# A nanobody against a Sinorhizobium BON domain

An aspartate sits on a helix, with an arginine one turn behind it and an isoleucine right next door. That mix of charge and hydrocarbon belongs to our target, a BON domain-containing protein from Sinorhizobium, of which our sequence may cover just one domain.

Here is the target: MILVTHDPSRQNCQGSDSASLIASVRCAIASEVPFDVTNLSYRVLGDSIVIEGNVVKRSDAELIHRIAEDIAGQGRVIMRVGGINH

And here is our starting nanobody: QVQLQESGGGLVQPGGSLRLSCAASGSGFNIITMGWYRQAPGKQREQVATILRSGNAYYADSVKGRFTISRDNAKNTVYLQMNSLKPEDTAVYYCNALSRDSGGRVDYSWGQGTQVTVSS

Modelled complex:
């Protein structure tokens, strides 16, 4: 029922407009992945969200992408992430 | 690998309530998100609600304040409490889950659907 916990950095994890959408995607990723994603950046490009940064494993990047699409919609997430380990 | 089974649909009068359940079964996976979509005759399937493992929930605007999603992580079961039902809520409701296996493969699974009919 309560959609936002008492963590102030995550209180706007809901909504469907652009700013609320970024907050929701960022909060969902931060809550659900078992690795550090604080270095990722998020911006709106048209009706899509662009996620940029570095992610060590390809499977971690796929998890981020799927969580983001569950919230933003299929085809509305653009991943521009690079890896440190090839 | 993840199998989803919905239950709890039925016929209800406007203003009534129903509670849907969806149990995930199988082995070798961790459920990341669970949720509900619906499809009315002649319309595209639409998201209704999604819940993260943390308990954070997201809703379509058309159901906010009337529907509540919850999950029991120990049972891998998601619930949708639907209150103040309207004829426009009539649809087949589908459970879904996003999962990750031990090798890191991500998979998206769907249930078979359960009919909800709101009619006098």
């Amino acid at each position: 029922m309560i959609l936002v916990t008492h963590d102030p950095s995550r209180q706007n994890c809901q909504g469907s407009d652009s700013a609320s959408l970024i907050a929701s995607v960022r909060c969902a990723i931060a809550s659900e992945v078992p690795f550090d994603v604080t270095n990722l950046s998020y911006r709106v490009l048209g009706d899509s969200i662009v996620i940029e940064g570095n992610v060590v494993k390809r499977s971690d990047a796929e998890l981020i992408h799927r969580i983001a699409e569950d919230i933003a919609g299929q085809g509305r997430v653009i991943m521009r992430v690079g890896g440190i380990n090839h | 690998q993840v199998q989803l089974q919905e239950s709890g649909g039925g016929l209800v009068q406007p203003g009534g309530s129903l509670r849907l359940s969806c149990a995930a079964s199988g082995s070798g996976f961790n459920i990341i998100t669970m949720g509900w979509y619906r499809q009315a005759p002649g319309k595209q399937r639409e998201q209704v609600a999604t819940i993260l493992r943390s308990g954070n929930a997201y809703y379509a605007d058309s159901v906010k304040g009337r529907f509540t999603i919850s999950r029991d992580n120990a049972k891998n079961t998601v619930y949708l409490q639907m209150n103040s039902l309207k004829p426009e809520d009539t649809a087949v409701y589908y459970c879904n889950a996003l999962s990750r296996d031990s090798g890191g493969r991500v998979d998206y699974s769907w249930g078979q659907g359960t009919q909800v009919t709101v009619s006098s």

Every structure and every change in binding we discuss is a prediction, and none is a measurement. Numbering runs straight along each chain, with no antibody scheme. We make each mutant from the template, the best design so far, and compare it with that template.

## CDR2 and the neighbouring loops

We begin in the nanobody's CDR2 with L to R at position 52, and the mutant is a poorer predicted binder. A hydrophobic side chain becomes long and charged. Neither this mutant nor the starting design has a reliable placement on the target, so we cannot blame any particular contact.

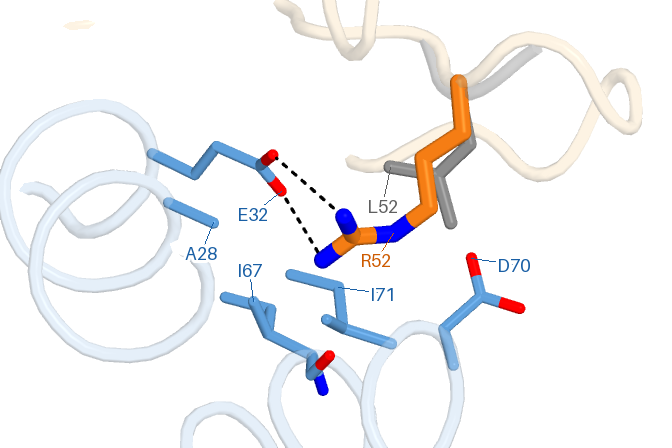
L to R at 52, superimposed near target A28, E32 and I71, with the old side chain gray, the new one orange and target residues blue. In every panel, a dashed line is a polar contact in that particular model; the text follows the consensus of the predictions, so the two can differ.

Next come R to K at position 53 and S to Y at position 54. This pair is predicted to bind worse. Lysine keeps the charge and tyrosine adds a large ring, but with the pose still uncertain, contacts offer no explanation.

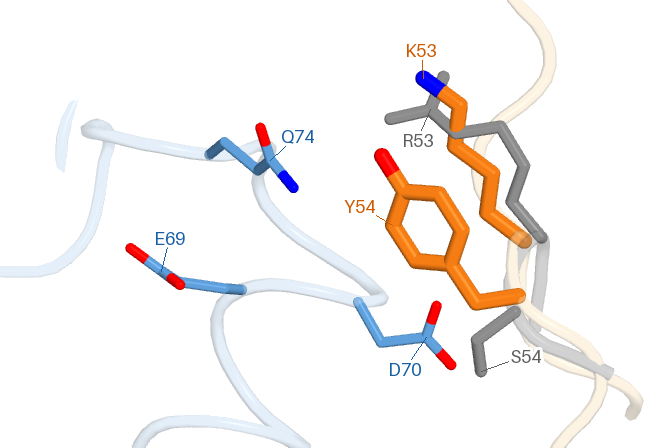
R to K at 53 and S to Y at 54, superimposed near target E69, D70 and Q74.

Combining I to L at position 32, in CDR1, with R to P at position 53 gives a poorer predicted binder. Proline removes a charge and restricts the backbone, which may not suit CDR2, though we cannot separate its effect from the leucine's.

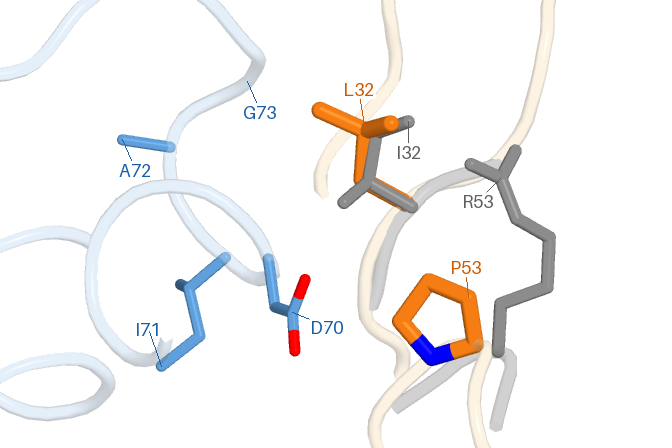
I to L at 32 and R to P at 53, superimposed near target D70 and I71.

With S to Y at position 54 and L to W at position 98, in CDR3, the nanobody is predicted to bind worse. Both replacements add aromatic bulk, and no dependable pose emerges to show where it goes.

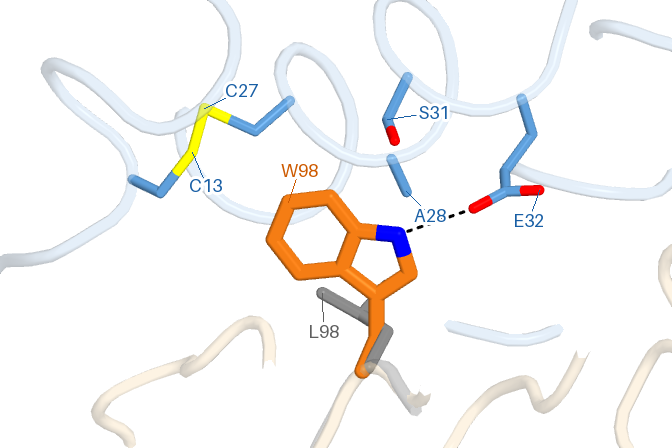
L to W at 98, superimposed near target A28, S31 and E32.

Now take T to V at position 50, in CDR2. Predicted binding is about the same. Valine keeps threonine's branched shape and trades its hydroxyl for a methyl group. The placement stays unresolved, and we keep the threonine.

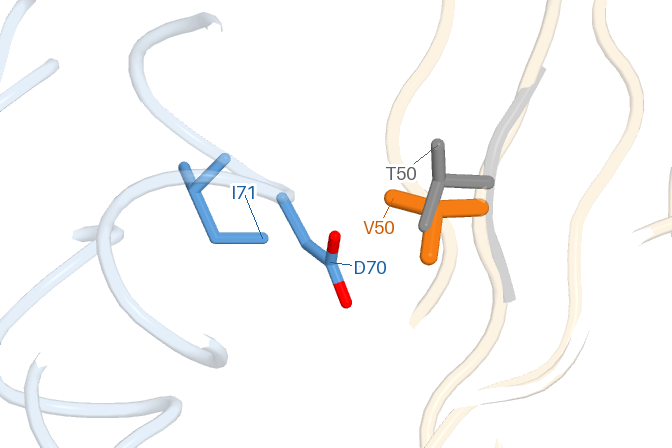
T to V at 50, near target D70 and I71.

For T to I at position 50 together with L to Q at position 98, the prediction is worse binding. One site grows more hydrophobic and the other more polar, again without contacts we can trust.

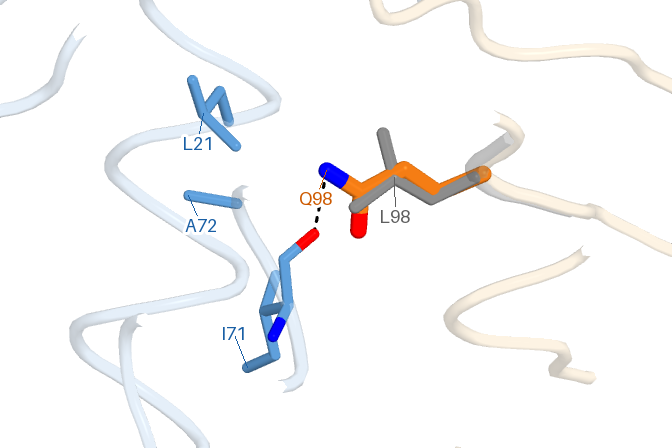
L to Q at 98, superimposed near target L21, I71 and A72.

I to N at position 32 and R to E at position 53 make a poorer predicted binder. We lose a hydrophobic side chain in CDR1 and reverse a charge in CDR2. The docking remains ambiguous, so either could be responsible.

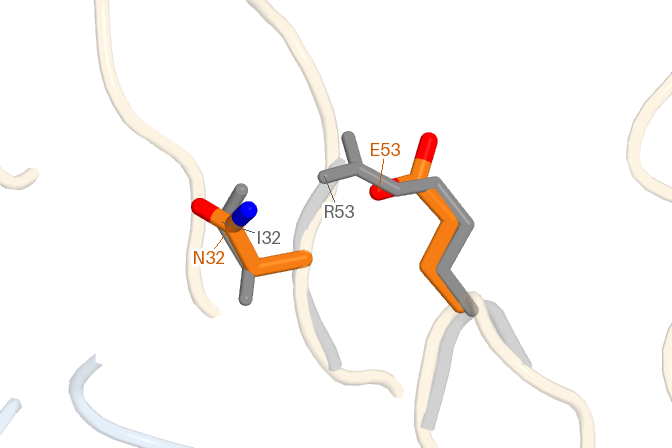
I to N at 32 and R to E at 53, superimposed, with no target residue close enough to draw.

## CDR1 and the flanking positions

We try I to F at position 32, and this mutant is a far better predicted binder. For the first time the nanobody has a well-defined pose, with its F32 resting against target L63. A broad, flat ring suits a leucine on a helix, and it plausibly supplies a hydrophobic anchor that isoleucine does not. This single replacement gives us a new template.

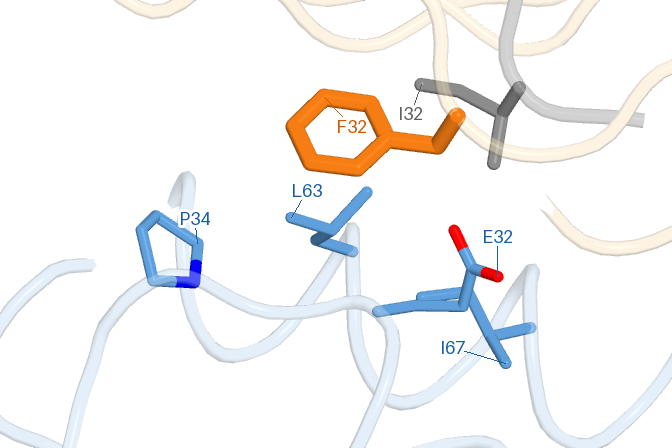
I to F at 32, near target P34, L63 and I67.

On that template, N to Y at position 56 with Y to F at position 58 is predicted to bind far worse. Beforehand, the nanobody's N56 grazes target R10 and its Y58 lies against target I71. Afterwards there is no reliable pose. Extra bulk at 56 could be the trouble, but this pair cannot tell us.

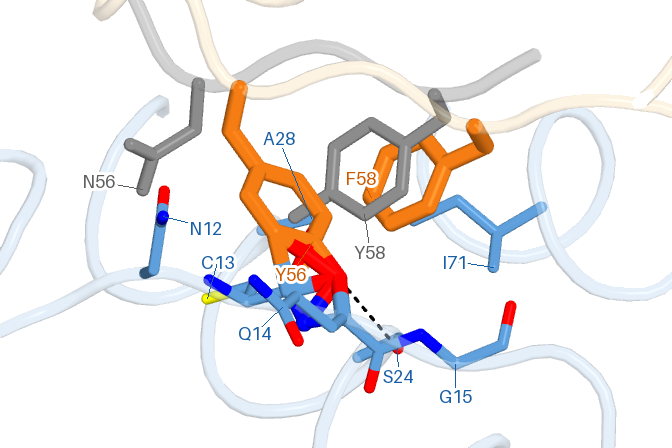
N to Y at 56 and Y to F at 58, near target Q14, S24 and I71.

What about S to G at position 54 and L to F at position 98? The mutant is a far poorer predicted binder, and its placement becomes uncertain. In the template, S54 only brushes target E32, while L98 fits against target L63 and R66. A rigid ring may crowd that helix, or glycine may loosen CDR2.

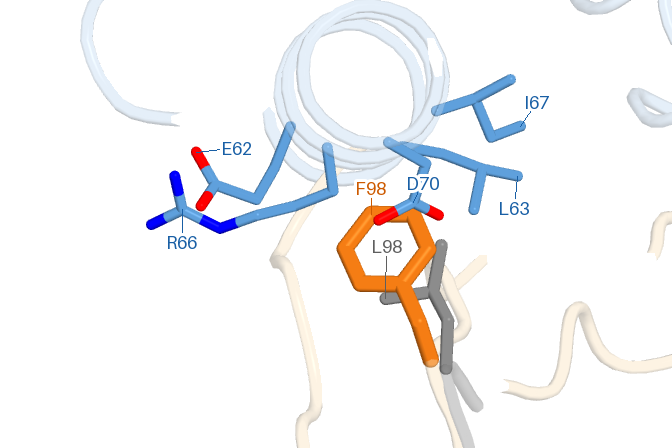
L to F at 98, superimposed near target L63, R66 and I67.

With T to W at position 33, in CDR1, we get a far poorer predicted binder. The nanobody's T33 sits against target D70, our opening aspartate, and forms a hydrogen bond to it. With tryptophan, the defined pose disappears. The likely lesson is that a small hydroxyl-bearing side chain fits beside this carboxylate and a large indole does not.

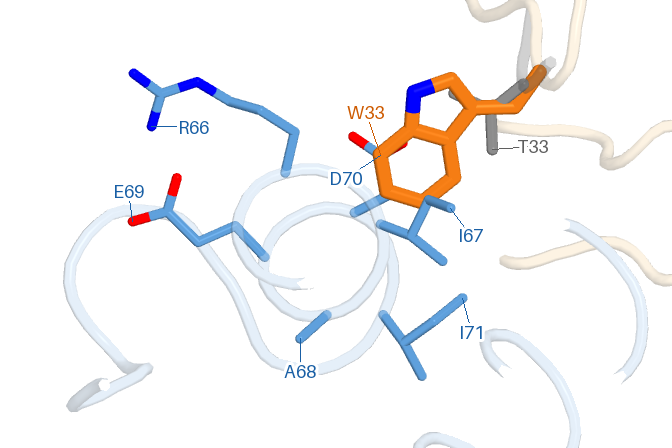
T to W at 33, superimposed near target R66, I67 and D70.

## CDR2 and CDR3

Take R to H at position 53 along with Y to F at position 58. The mutant is predicted to bind better, and it becomes the template. The nanobody's R53 has several interactions with target E32, including a salt bridge. H53 keeps only the hydrogen bond from its own backbone, and neighbouring S54 gains a backbone hydrogen bond to the same glutamate. Meanwhile, F58 preserves the contact with target I71.

So a salt bridge is not indispensable here. Perhaps the loop cradles the glutamate better with its backbone, or perhaps a ring without a hydroxyl suits the hydrophobic surface around I71. The credit belongs to the pair.

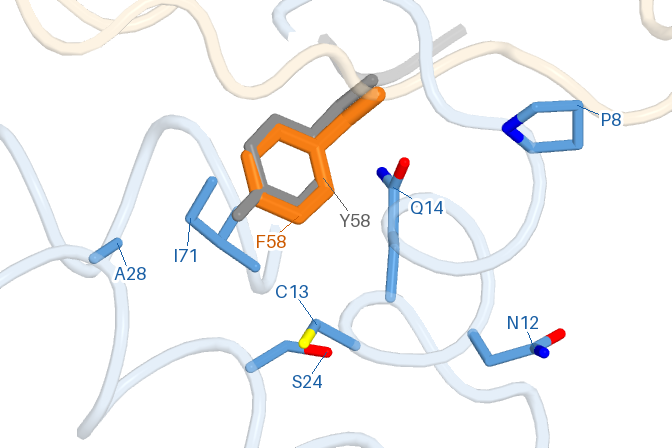
Y to F at 58, near target S24, A28 and I71.

Adding S to A at position 54 and Y to R at position 108, in CDR3, yields a better predicted binder, and we carry both forward. A54 retains the backbone hydrogen bond to target E32, which needs no serine hydroxyl, and the nanobody's T33 gains one too. Y108 lies against target R66 and D70, hydrogen-bonding to the backbone of R66 and to D70. R108 keeps the bond to that backbone and forms a salt bridge with D70. Matching charges is an attractive explanation, although the alanine may contribute as well.

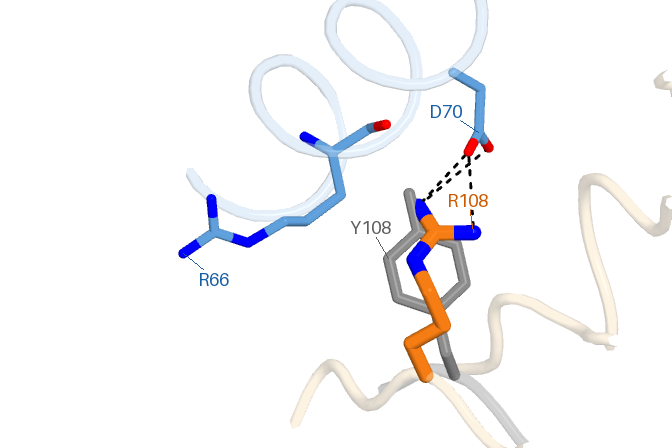
Y to R at 108, near target R66 and D70.

Back in CDR2, L to E at position 52 is predicted to bind far worse. The nanobody's L52 nestles against target A28 and E32, whereas the mutant has no trustworthy pose. We give up a hydrophobic contact and bring one carboxylate toward another. Since arginine is also unfavourable here, in the starting design, losing the leucine may matter as well as the sign of the charge.

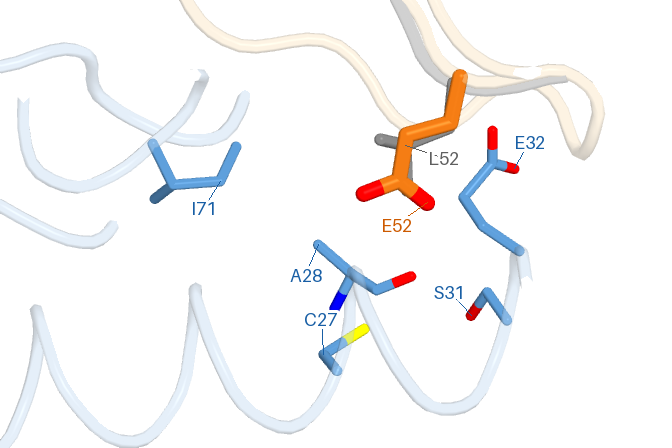
L to E at 52, superimposed near target A28, S31 and E32.

Going from A to L at position 54 produces a poorer predicted binder. The leucine makes only glancing contact with target S31 and E32, and the backbone hydrogen bonds from nanobody positions 54 and 33 to that glutamate are both gone. The larger side chain seems to disturb their geometry while offering little in return.

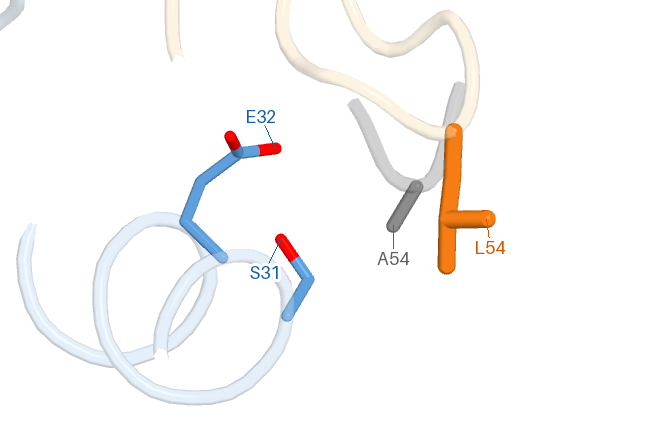
A to L at 54, near target S31 and E32.

## The aromatic positions and CDR3

Now we make two reversions, F to I at position 32 and F to Y at position 58. Together they are predicted to bind worse. The nanobody's I32 meets target I67 instead of L63. Its Y58 keeps target I71, but exchanges V4 for Q14 and S24.

The effects spread. Nanobody R100 and V106 pick up contacts with target L63 and R66, respectively. However, L98 loses target L63, and the backbone hydrogen bonds from T33 to target E32 and from G104 to target S59 disappear. This fits the earlier evidence for phenylalanine at 32, without isolating position 58.

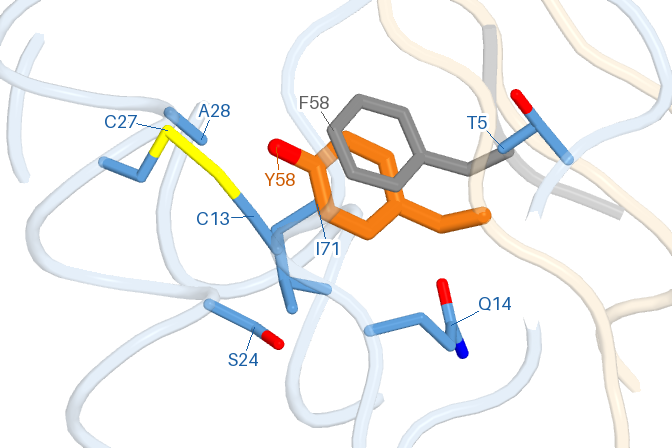
F to Y at 58, near target Q14, S24 and I71.

A far poorer predicted binder results from T to S at position 33 with L to S at position 98. S33 still hydrogen-bonds to target D70, but lets go of target E32. L98 rests against target L63, R66 and I67, while S98 keeps only R66 of these and adds a hydrogen bond to D70.

The pose shifts. The nanobody's F32 gains contact with target R66 and I67, its T50 bonds to the backbone of target D70, and its G104 loses the bond to target S59. The new hydrogen bonds apparently cannot make up for the lost fit, though either serine could be the cause.

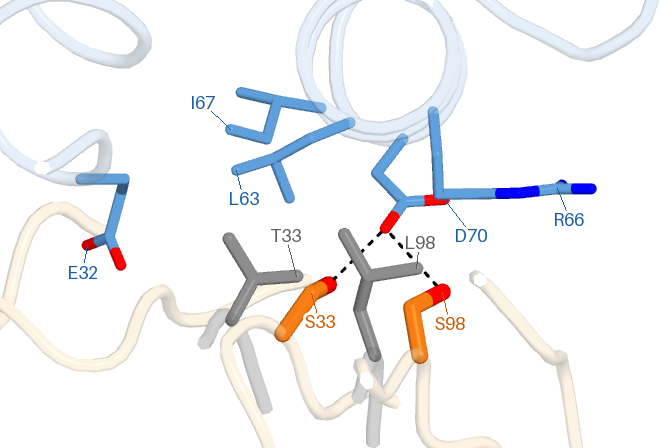
T to S at 33 and L to S at 98, near target E32, L63, I67 and D70.

Further along CDR3, G to I at position 104 leaves predicted binding essentially unchanged. The backbone of G104 hydrogen-bonds to target S59, which the isoleucine merely skims. Neighbouring G103 takes over that bond and V106 also reaches the serine, so the loop seems to compensate. The template stays.

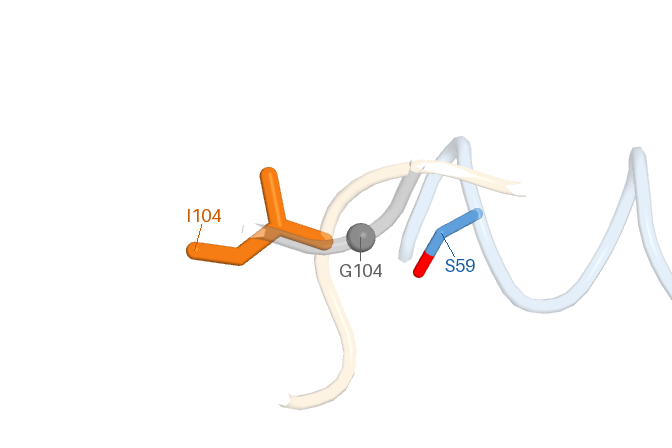
G to I at 104, near target S59.

With G to V at position 104, the mutant is predicted to bind about as well as the template. The backbone bond to target S59 gives way to a faint contact, this time with no substitute. That bond appears dispensable, and we keep the glycine.

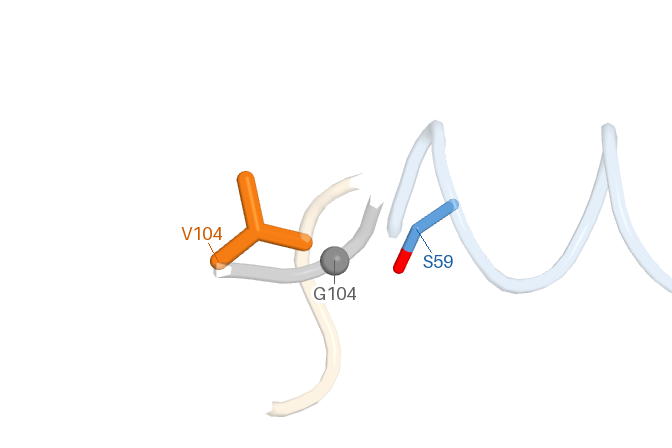
G to V at 104, near target S59.

## The whole interface

The best design carries F32, H53, A54, F58 and R108. It is a far better predicted binder than the starting nanobody, with a well-defined modelled interface.

Its sequence is: QVQLQESGGGLVQPGGSLRLSCAASGSGFNIFTMGWYRQAPGKQREQVATILHAGNAFYADSVKGRFTISRDNAKNTVYLQMNSLKPEDTAVYYCNALSRDSGGRVDRSWGQGTQVTVSS

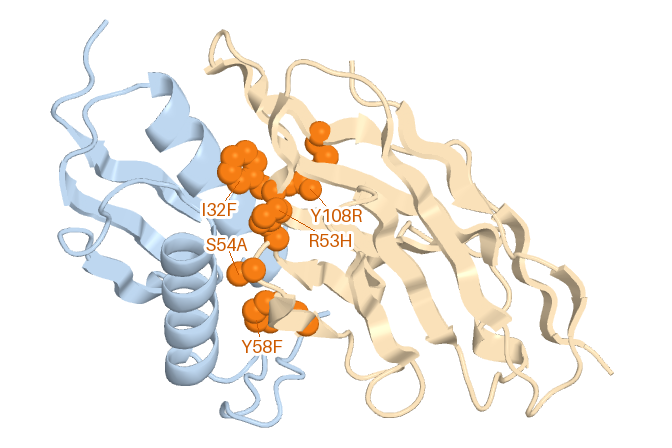
The final complex, with the target pale blue, the nanobody pale orange and the side chains that differ from the start as orange spheres.

So what does this target want? The predictions favor hydrophobic cover for its L63 and I67. Phenylalanine at nanobody position 32, against L63, has the clearest support. L98 reaches both residues, although it is only ever replaced in pairs. Alongside, L52 covers target A28, and F58 covers target V4 and I71.

Around target D70, the predictions favor a small hydrogen-bonding threonine at nanobody position 33 and, less certainly, a positive arginine at 108. Nanobody Q47 and T50 also meet that aspartate. Target E32 is held by the backbone of nanobody positions 33, 53 and 54, with a small side chain preferred at 54. At the far end of the site, nanobody R100 pairs with target D60, while position 104 tolerates isoleucine or valine without benefit.

The predictions argue against either charge at nanobody position 52, against bulk at 33 or 54, and against shrinking 33 and 98 to serine together. They favor keeping the hydrophobic contacts snug and leaving the backbone room to reach the target's glutamate.